Substitutions in a minibinder against an actinomycete immunity protein

A methionine lies on the exposed face of a β-sheet in immunity protein 51, part of a polymorphic toxin system from Actinomycetes. Around it, strands and loops rich in serine and glycine, with a few acidic side chains, form the site for a 74-residue helical minibinder. All structures and changes in binding described here are computed, and none is measured experimentally.

Target sequence: MVTEADFAAFTAVSLVQGSTSNSVIFSPGGSTDRHTLGVFAEAGLEGGGYDWQGAVHALALDRDEDLPNRFRFDSEAGMFCAYGTDLAALHAVAGLVEELIADEALLRASLVKAGEKDLLD

Starting binder: NNLTPAERRERERNERTKKVLAAVAEEIKRLSPKFRKGAEEFERKLENGELDSDELAKYAKYFKKVMAEIEKEQ

Modelled complex:
């Protein structure tokens, strides 16, 4: 069973537990992810919260087509956000963000897939 | 109006939180063009009454991370 303690190891992503739902948030452009800005720029993107949402959505579909049914996005220009009541799903989403930060080739491939699936903007 | 004592305390806490976060948003806008848009989105929601307790918790954590990043860049 996934608990809030399982989110402590993430470096860029934070869990916020609310009264009606939980959120996974990430503020692009900080020290943990700024090396990825070049990858977004190659795709003509700024690398904001909506762009990260598209990349994560595409990767989620490739890994587990049911995963996007277990949470909702609520991203903004300055904040990636996924929310819901299913902590295991949110933990999986947090893990995908961390993978994309760590693997520029995976991020590049995911942005291509996101464009093909119309998941950007 | 017809709030319970607990509901009144929560509303008062939320109003205090809104004031603190508004001050932080102003600091972010002064200090960082990079994070300005996030602060501006908070301000839009504040003006439109779109910030409940869960949204405030998100922005509190978000602004804490953003301020830490700005401090690293100073």
């Amino acid at each position: 069973m996934v608990t809030e303690a399982d989110f402590a190891a993430f470096t860029a992503v934070s869990l916020v537990q609310g009264s009606t739902s939980n959120s996974v948030i990430f503020s692009p452009g900080g020290s943990t992810d700024r090396h990825t800005l070049g990858v977004f720029a190659e795709a003509g993107l700024e690398g904001g919260g909506y762009d990260w949402q598209g990349a994560v959505h595409a990767l989620a579909l490739d890994r587990d087509e049911d995963l996007p049914n277990r949470f909702r996005f609520d991203s903004e220009a300055g904040m990636f956000c996924a929310y819901g009541t299913d902590l295991a799903a949110l933990h999986a989403v947090a893990g995908l963000v961390e993978e994309l930060i760590a693997d520029e080739a995976l991020l590049r491939a995911s942005l291509v897939k996101a464009g093909e699936k119309d998941l950007l903007d | 109006n017809n709030l319970t004592p607990a509901e009144r305390r929560e509303r008062e806490r939320n109003e205090r939180t809104k004031k603190v976060l508004a001050a932080v948003a102003e600091e972010i806008k002064r200090l960082s063009p990079k994070f300005r848009k996030g602060a501006e989105e908070f301000e839009r929601k504040l003006e439109n009454g779109e910030l409940d307790s869960d949204e405030l918790a998100k922005y509190a954590k978000y602004f804490k991370k953003v301020m830490a990043e700005i401090e690293k860049e100073q």

The binder meets the site mainly through its second and third helices. Each step alters the best design so far and is compared with it.

1. K58E reverses a charge in the binder's third helix, where Lys58 lies against the target's Ile25, Met79 and Cys81 and forms a salt bridge with Asp74. Predicted binding is far weaker, and the lysine stays. No reliable pose emerges, probably because a carboxylate beside Asp74 turns attraction into repulsion.

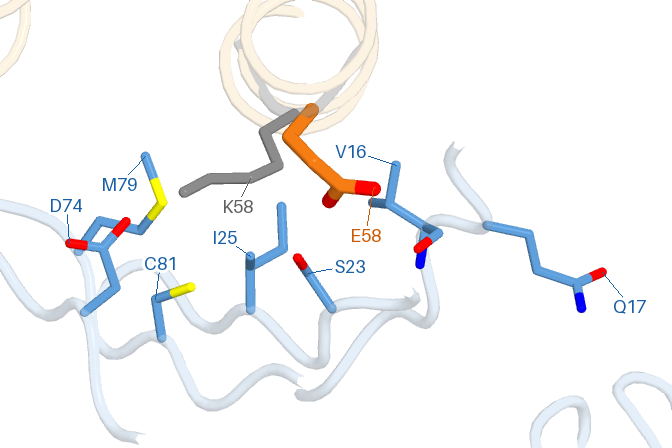
K58E overlaid on the earlier pose near target Ile25, Asp74, Met79 and Cys81, with the old side chain gray, the new one orange and target residues blue. In every panel, a dashed line is a polar contact in that particular model; only those that persist from model to model count as bonds in the text.

2. V66T/E69Q alters the third helix farther along. Val66 grazes the target's Ser27, while Glu69 rests on Gly30 and Ser31 and hydrogen-bonds to the serine's backbone and side chain. The pair comes out far behind in the prediction and is dropped. The binder has no dependable placement, and either the added polarity or the lost charge could be responsible.

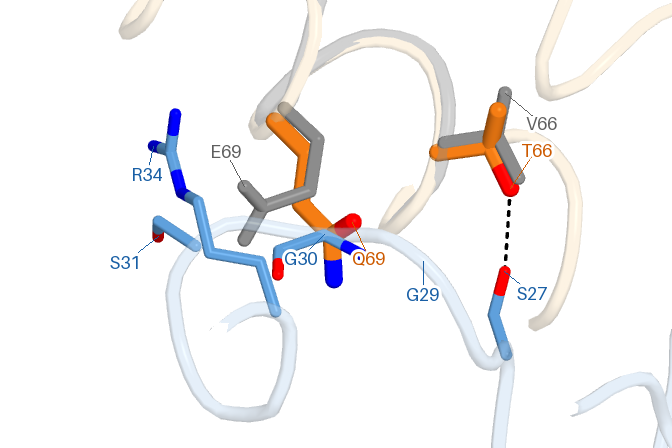
V66T/E69Q beside target Ser27, Gly30, Ser31 and Arg34.

3. Y59W enlarges a third-helix ring that packs against the target's Met79 and hydrogen-bonds to Glu76. Binding is predicted to be much weaker, so Tyr59 remains. Tryptophan still touches Met79 but makes no bond to Glu76. Its broader ring may fit poorly here, although this step alone cannot separate size from the missing bond.

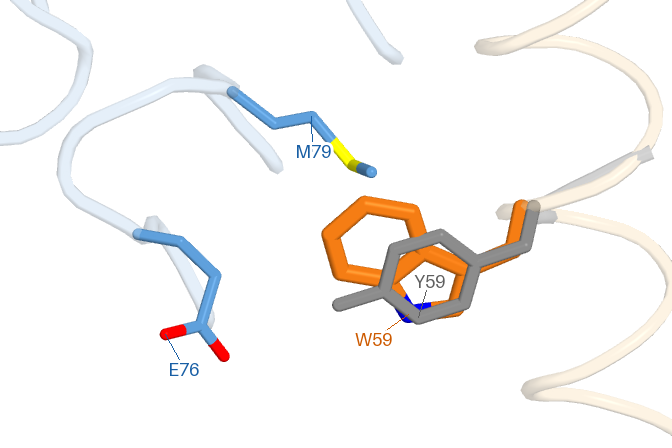
Y59W with target Glu76 and Met79.

4. G38R adds a long side chain to the second helix, where Gly38 just brushes the target's Gly78. The variant falls far behind in the prediction and is set aside. It finds no convincing pose, which suggests that the helix passes too close to this target loop to admit arginine.

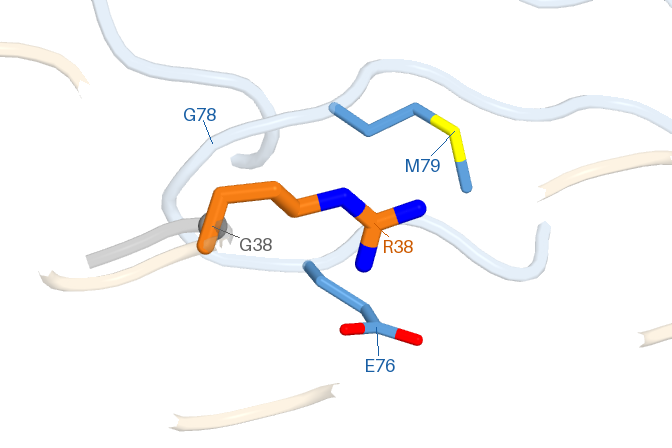
G38R near target Glu76, Gly78 and Met79.

5. K58R/K61L replaces the lysine paired with the target's Asp74, together with Lys61, which lies across Ser14, Val16 and Ile25 and bonds to the Leu15 backbone. Predicted binding is stronger, and both substitutions are carried forward. Arg58 keeps the salt bridge, hydrogen-bonds to Ser23 and packs against Cys81 and Tyr83, while Leu61 retains the packing without the backbone bond. Elsewhere, the binder's Ser53 and Asp54 gain bonds to Ser19 and Ser21, and its Lys65 loses one to Thr11. Arginine's broad polar tip and leucine's nonpolar surface both plausibly suit the sheet, but their contributions cannot be separated.

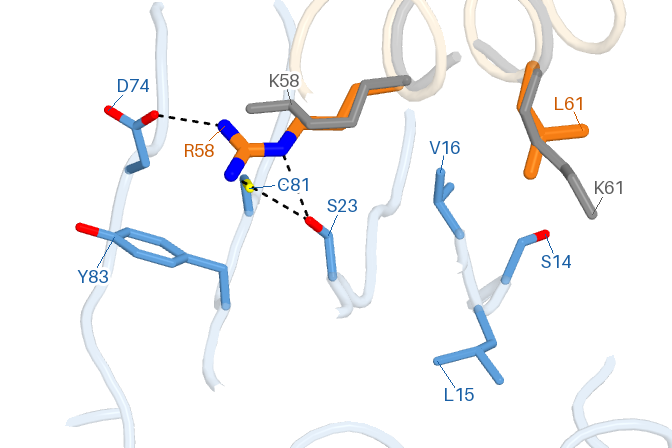
K58R/K61L among target Ser14, Val16, Ser23, Asp74, Cys81 and Tyr83.

6. E69S shortens the glutamate that rests on the target's Gly30 and hydrogen-bonds to Ser31. The prediction puts this variant far behind, and Glu69 is retained. Serine only skims those residues and makes no bond to them, apparently lacking the reach to hold this loop.

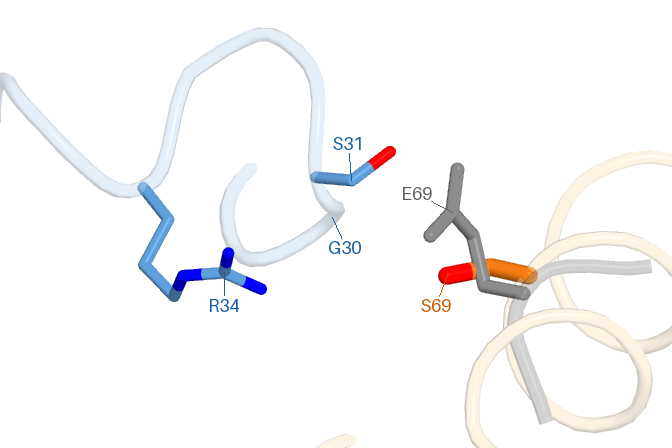
E69S beside target Gly30, Ser31 and Arg34.

7. F35Y adds a hydroxyl to a second-helix ring that packs against the target's Gly29. It comes out ahead in the prediction and joins the best design so far. Tyr35 makes only light contact with the loop from Ser27 to Gly30, and the binder's Lys34 stops packing on Gly29. These contacts do not explain the gain, although a hydroxyl could suit the exposed backbone of a glycine-rich loop.

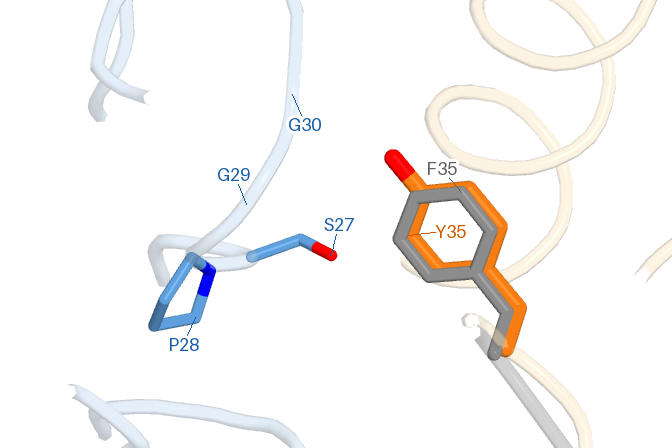
F35Y along target Ser27, Pro28, Gly29 and Gly30.

8. Y62T/E69Q combines a change at Tyr62, which covers the target's Ser27, Gly78 and Met79 and bonds to the Gly78 backbone, with removal of the charge facing Ser31. Predicted binding drops sharply, and neither substitution is kept. Thr62 makes only glancing contacts, while Gln69 bonds to the Ser31 backbone but no longer to its side chain. The lost bonds at either position may outweigh new ones from the binder's Tyr35 to Gly29 and Glu41 to Tyr50.

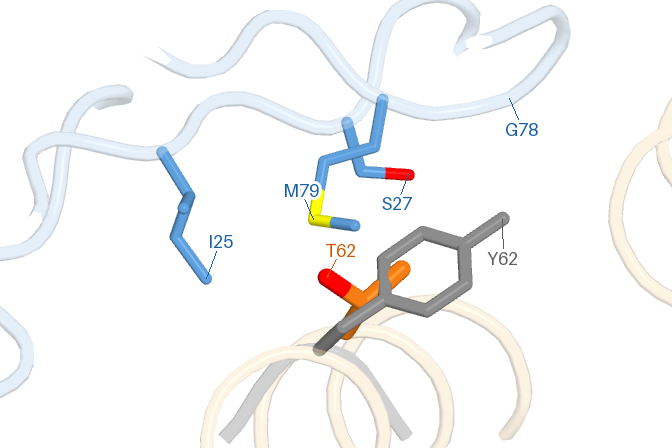
Y62T with target Ile25, Ser27, Gly78 and Met79.

9. K37R exchanges one positive residue for another in the second helix, where Lys37 leans on the target's Ala77. Predicted binding is essentially unchanged, so the lysine stays. Arg37 forms a salt bridge with Glu46 instead, a pairing that may be too exposed to water to add much.

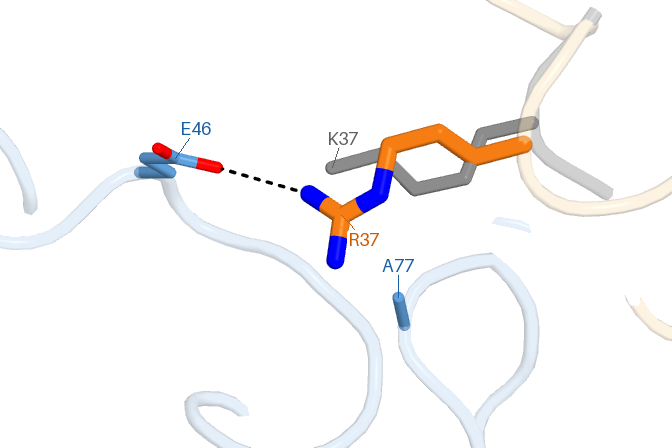
K37R near target Glu46 and Ala77.

10. E41R/R58W replaces Glu41, which sits near the like charge of the target's Glu76, and Arg58, which pairs with Asp74, bonds to Ser23 and packs on the sheet. The variant is far behind in the prediction and is discarded. No trustworthy pose is found. Tryptophan can make no salt bridge and may crowd the sheet, though Arg41 could also contribute.

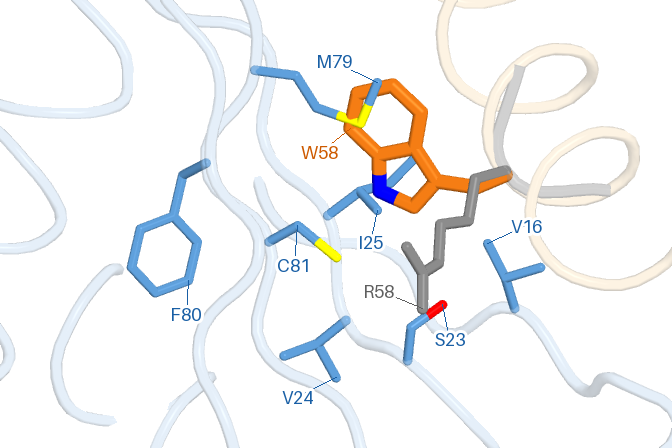
R58W overlaid on the earlier pose among target Val16, Ser23, Ile25, Met79 and Cys81.

11. E55R/E71K reverses two charges in the third helix. Glu55 lies near the target's Asp74, whereas Glu71 has no lasting contact with the target. Predicted binding strengthens, and both substitutions are adopted. Arg55 forms a salt bridge with Asp74, and Lys71 stays clear of the interface. Replacing repulsion with attraction is the likely explanation, although E55R is not tested alone.

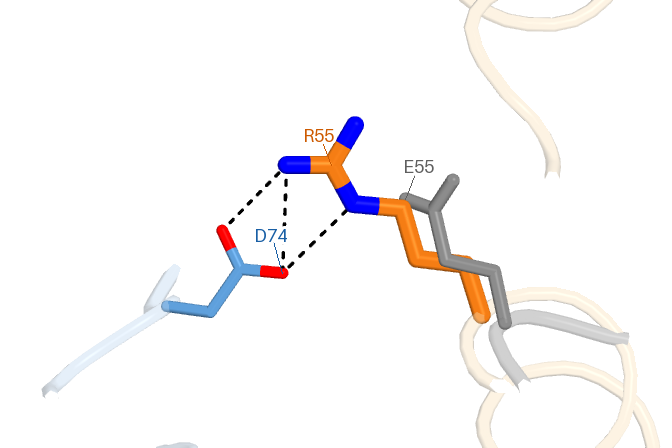
E55R beside target Asp74.

12. K34I/L61F changes the binder's Lys34, which bonds to the target's Gly29 backbone near the like charge of its Arg34, and Leu61, which packs on Val16 and Ile25. The pair comes out behind in the prediction and is not kept. Ile34 touches Gly29 without bonding, and Phe61 lies on Ser14 and Val16, away from Ile25. Some contacts appear elsewhere, but the binder's Glu69 loses its packing on Gly30 and Ser31. Either the missing bond or a poorly seated ring could account for the decline.

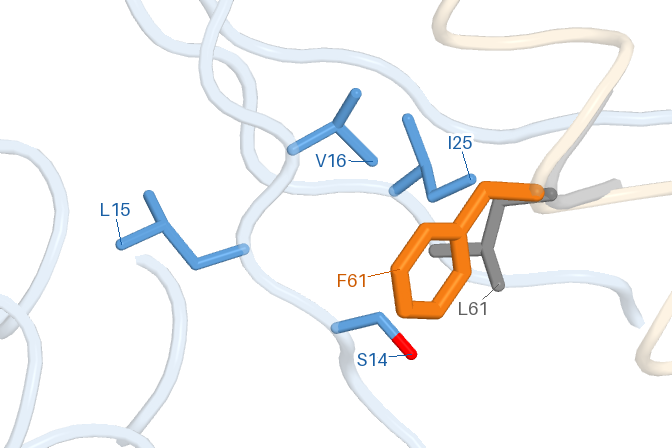
L61F over target Ser14, Leu15, Val16 and Ile25.

13. Y62N puts a small amide in place of the ring that covers the target's Ser27, Gly78 and Met79 and bonds to the Gly78 backbone. The prediction shows stronger binding, and Asn62 is carried forward. It preserves the Gly78 bond and Met79 packing and adds a hydrogen bond to Ser27. The binder's Tyr35 and Glu41 gain bonds to Gly29 and Tyr50, while its Asp54 and Lys72 lose bonds to the Ser21 backbone and Ser31. Since Thr62 in step 8 was also small but made neither of asparagine's bonds, well-placed polar groups probably matter more here than size alone.

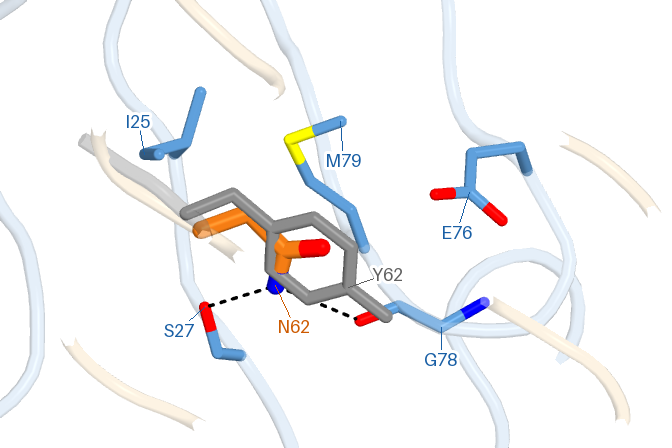
Y62N among target Ile25, Ser27, Glu76, Gly78 and Met79.

14. K45R/E73N alters Lys45 in the second helix, which now only grazes the target's Glu76, and Glu73 in the third, which forms a salt bridge with the target's Arg34. The variant draws level in the prediction and is not adopted. Arg45 pairs with Asp74 and packs on Glu76, while Asn73 loses contact and the binder's Asn62 releases Gly78. Gains and losses may simply cancel.

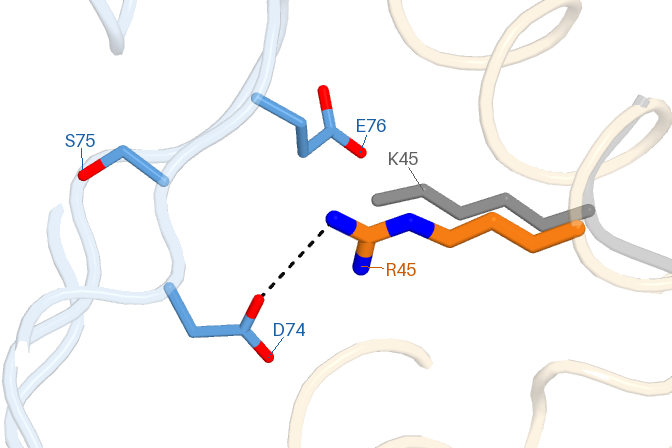
K45R near target Asp74, Ser75 and Glu76.

15. A57M/R58Y enlarges Ala57, which lightly touches the target's Val16, and replaces the arginine that engages Ser23, Asp74 and the surrounding sheet. Computed binding is much weaker, and the pair is dropped. The complex has no reliable pose. Methionine may crowd the interface, but the result also fits a need for positive charge at position 58, as in steps 1 and 10.

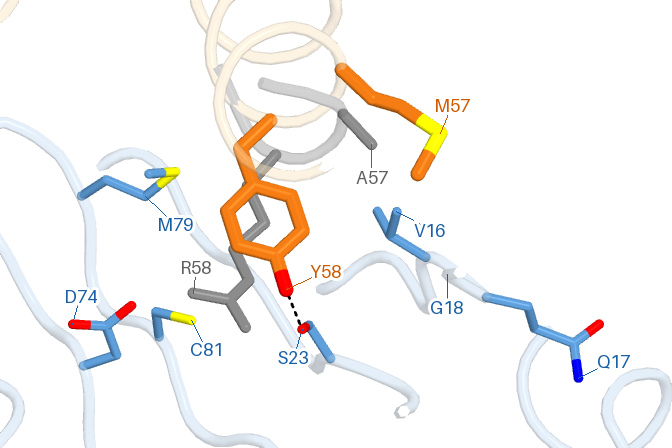
A57M/R58Y overlaid near target Val16, Ser23, Asp74, Met79 and Cys81.

16. E10S shortens a first-helix residue that just reaches the target's Ser19. Predicted binding hardly moves, and Glu10 remains. Serine makes no persistent contact, suggesting that the original one contributes little.

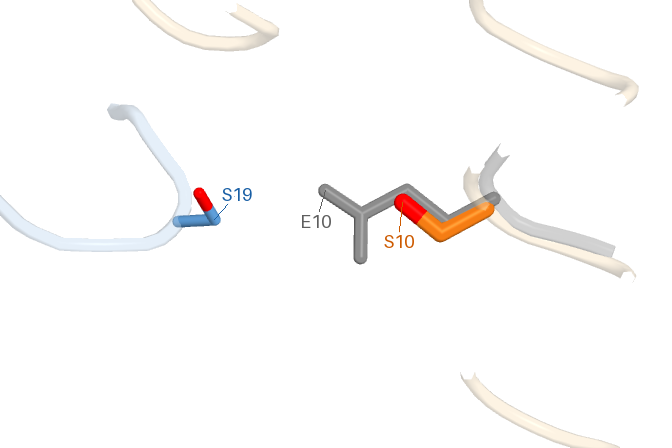
E10S near target Ser19.

17. Y59F removes the hydroxyl from the ring that bonds to the target's Glu76 and packs on Glu76 and Met79. The two designs are about even in the prediction, so tyrosine stays. Phe59 keeps the packing without the bond, and the binder's Lys72 regains its bond to Ser31. The hydroxyl therefore seems dispensable, pointing to ring size or shape as the difficulty with tryptophan in step 3.

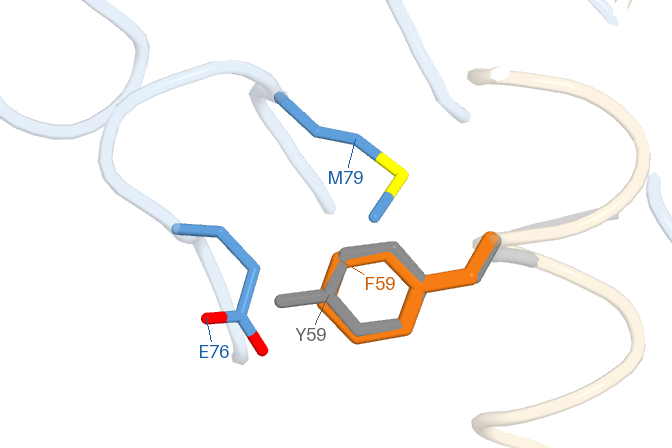
Y59F with target Glu76 and Met79.

18. L61E introduces a negative charge where leucine rests on the target's Val16 and Ile25. Predicted binding is weaker, and leucine is retained. Glu61 keeps the packing and hydrogen-bonds to Ser14, but the binder's Tyr35, Glu41 and Asn62 lose bonds to Gly29, Tyr50 and Gly78. Holding a carboxylate against nonpolar side chains probably costs more than the new bond returns.

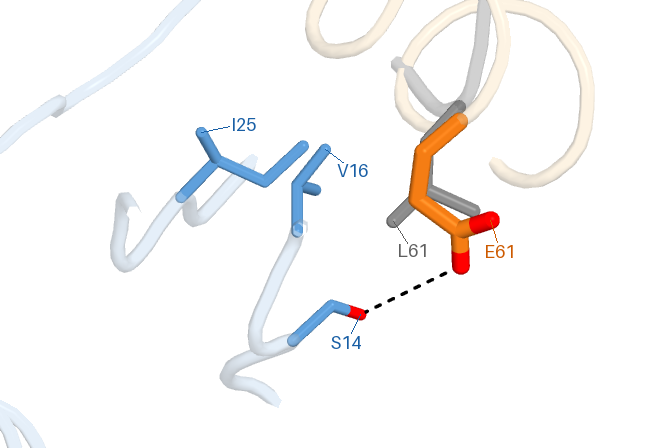
L61E over target Ser14, Val16 and Ile25.

The best design overall is that of step 13, which carries F35Y/E55R/K58R/K61L/Y62N/E71K. It comes out far ahead of the starting binder in the prediction, with a confidently modelled interface.

Final binder: NNLTPAERRERERNERTKKVLAAVAEEIKRLSPKYRKGAEEFERKLENGELDSDRLARYALNFKKVMAEIKKEQ

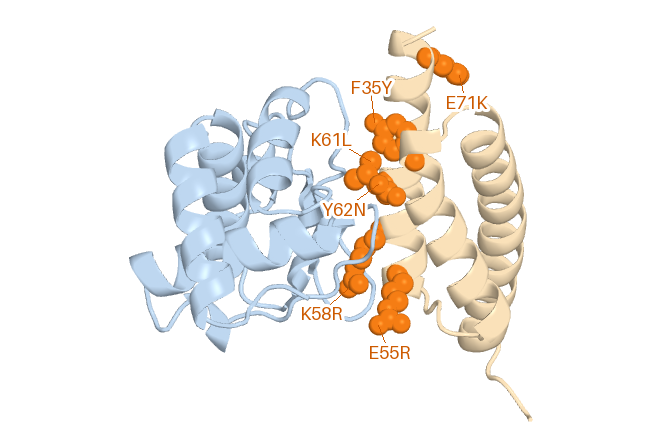
The final complex, with the target pale blue, the binder pale orange and side chains that differ from the start shown as orange spheres.

The predictions favor a binder whose third helix lies across the target's sheet and presents positive charge to Asp74. Arginine serves at positions 55 and 58, with Arg58 also packing on Ile25, Met79, Cys81 and Tyr83. Position 59 suits tyrosine or phenylalanine against Met79, position 61 leucine over Val16 and Ile25, and position 62 asparagine bonding to Ser27 and Gly78.

The target's flanking loops call for polar partners in these models: Ser53 and Asp54 for the stretch from Ser19 to Ser21, Tyr35 for the Gly29 and Gly30 backbone, and Glu69 for Ser31. The predictions disfavor arginine in place of Gly38, glutamate at 58 or 61, tryptophan at 59 and serine at 69. Aromatic residues at 58 or 61 and glutamine at 69 are also suspect, though each is tested only alongside another substitution.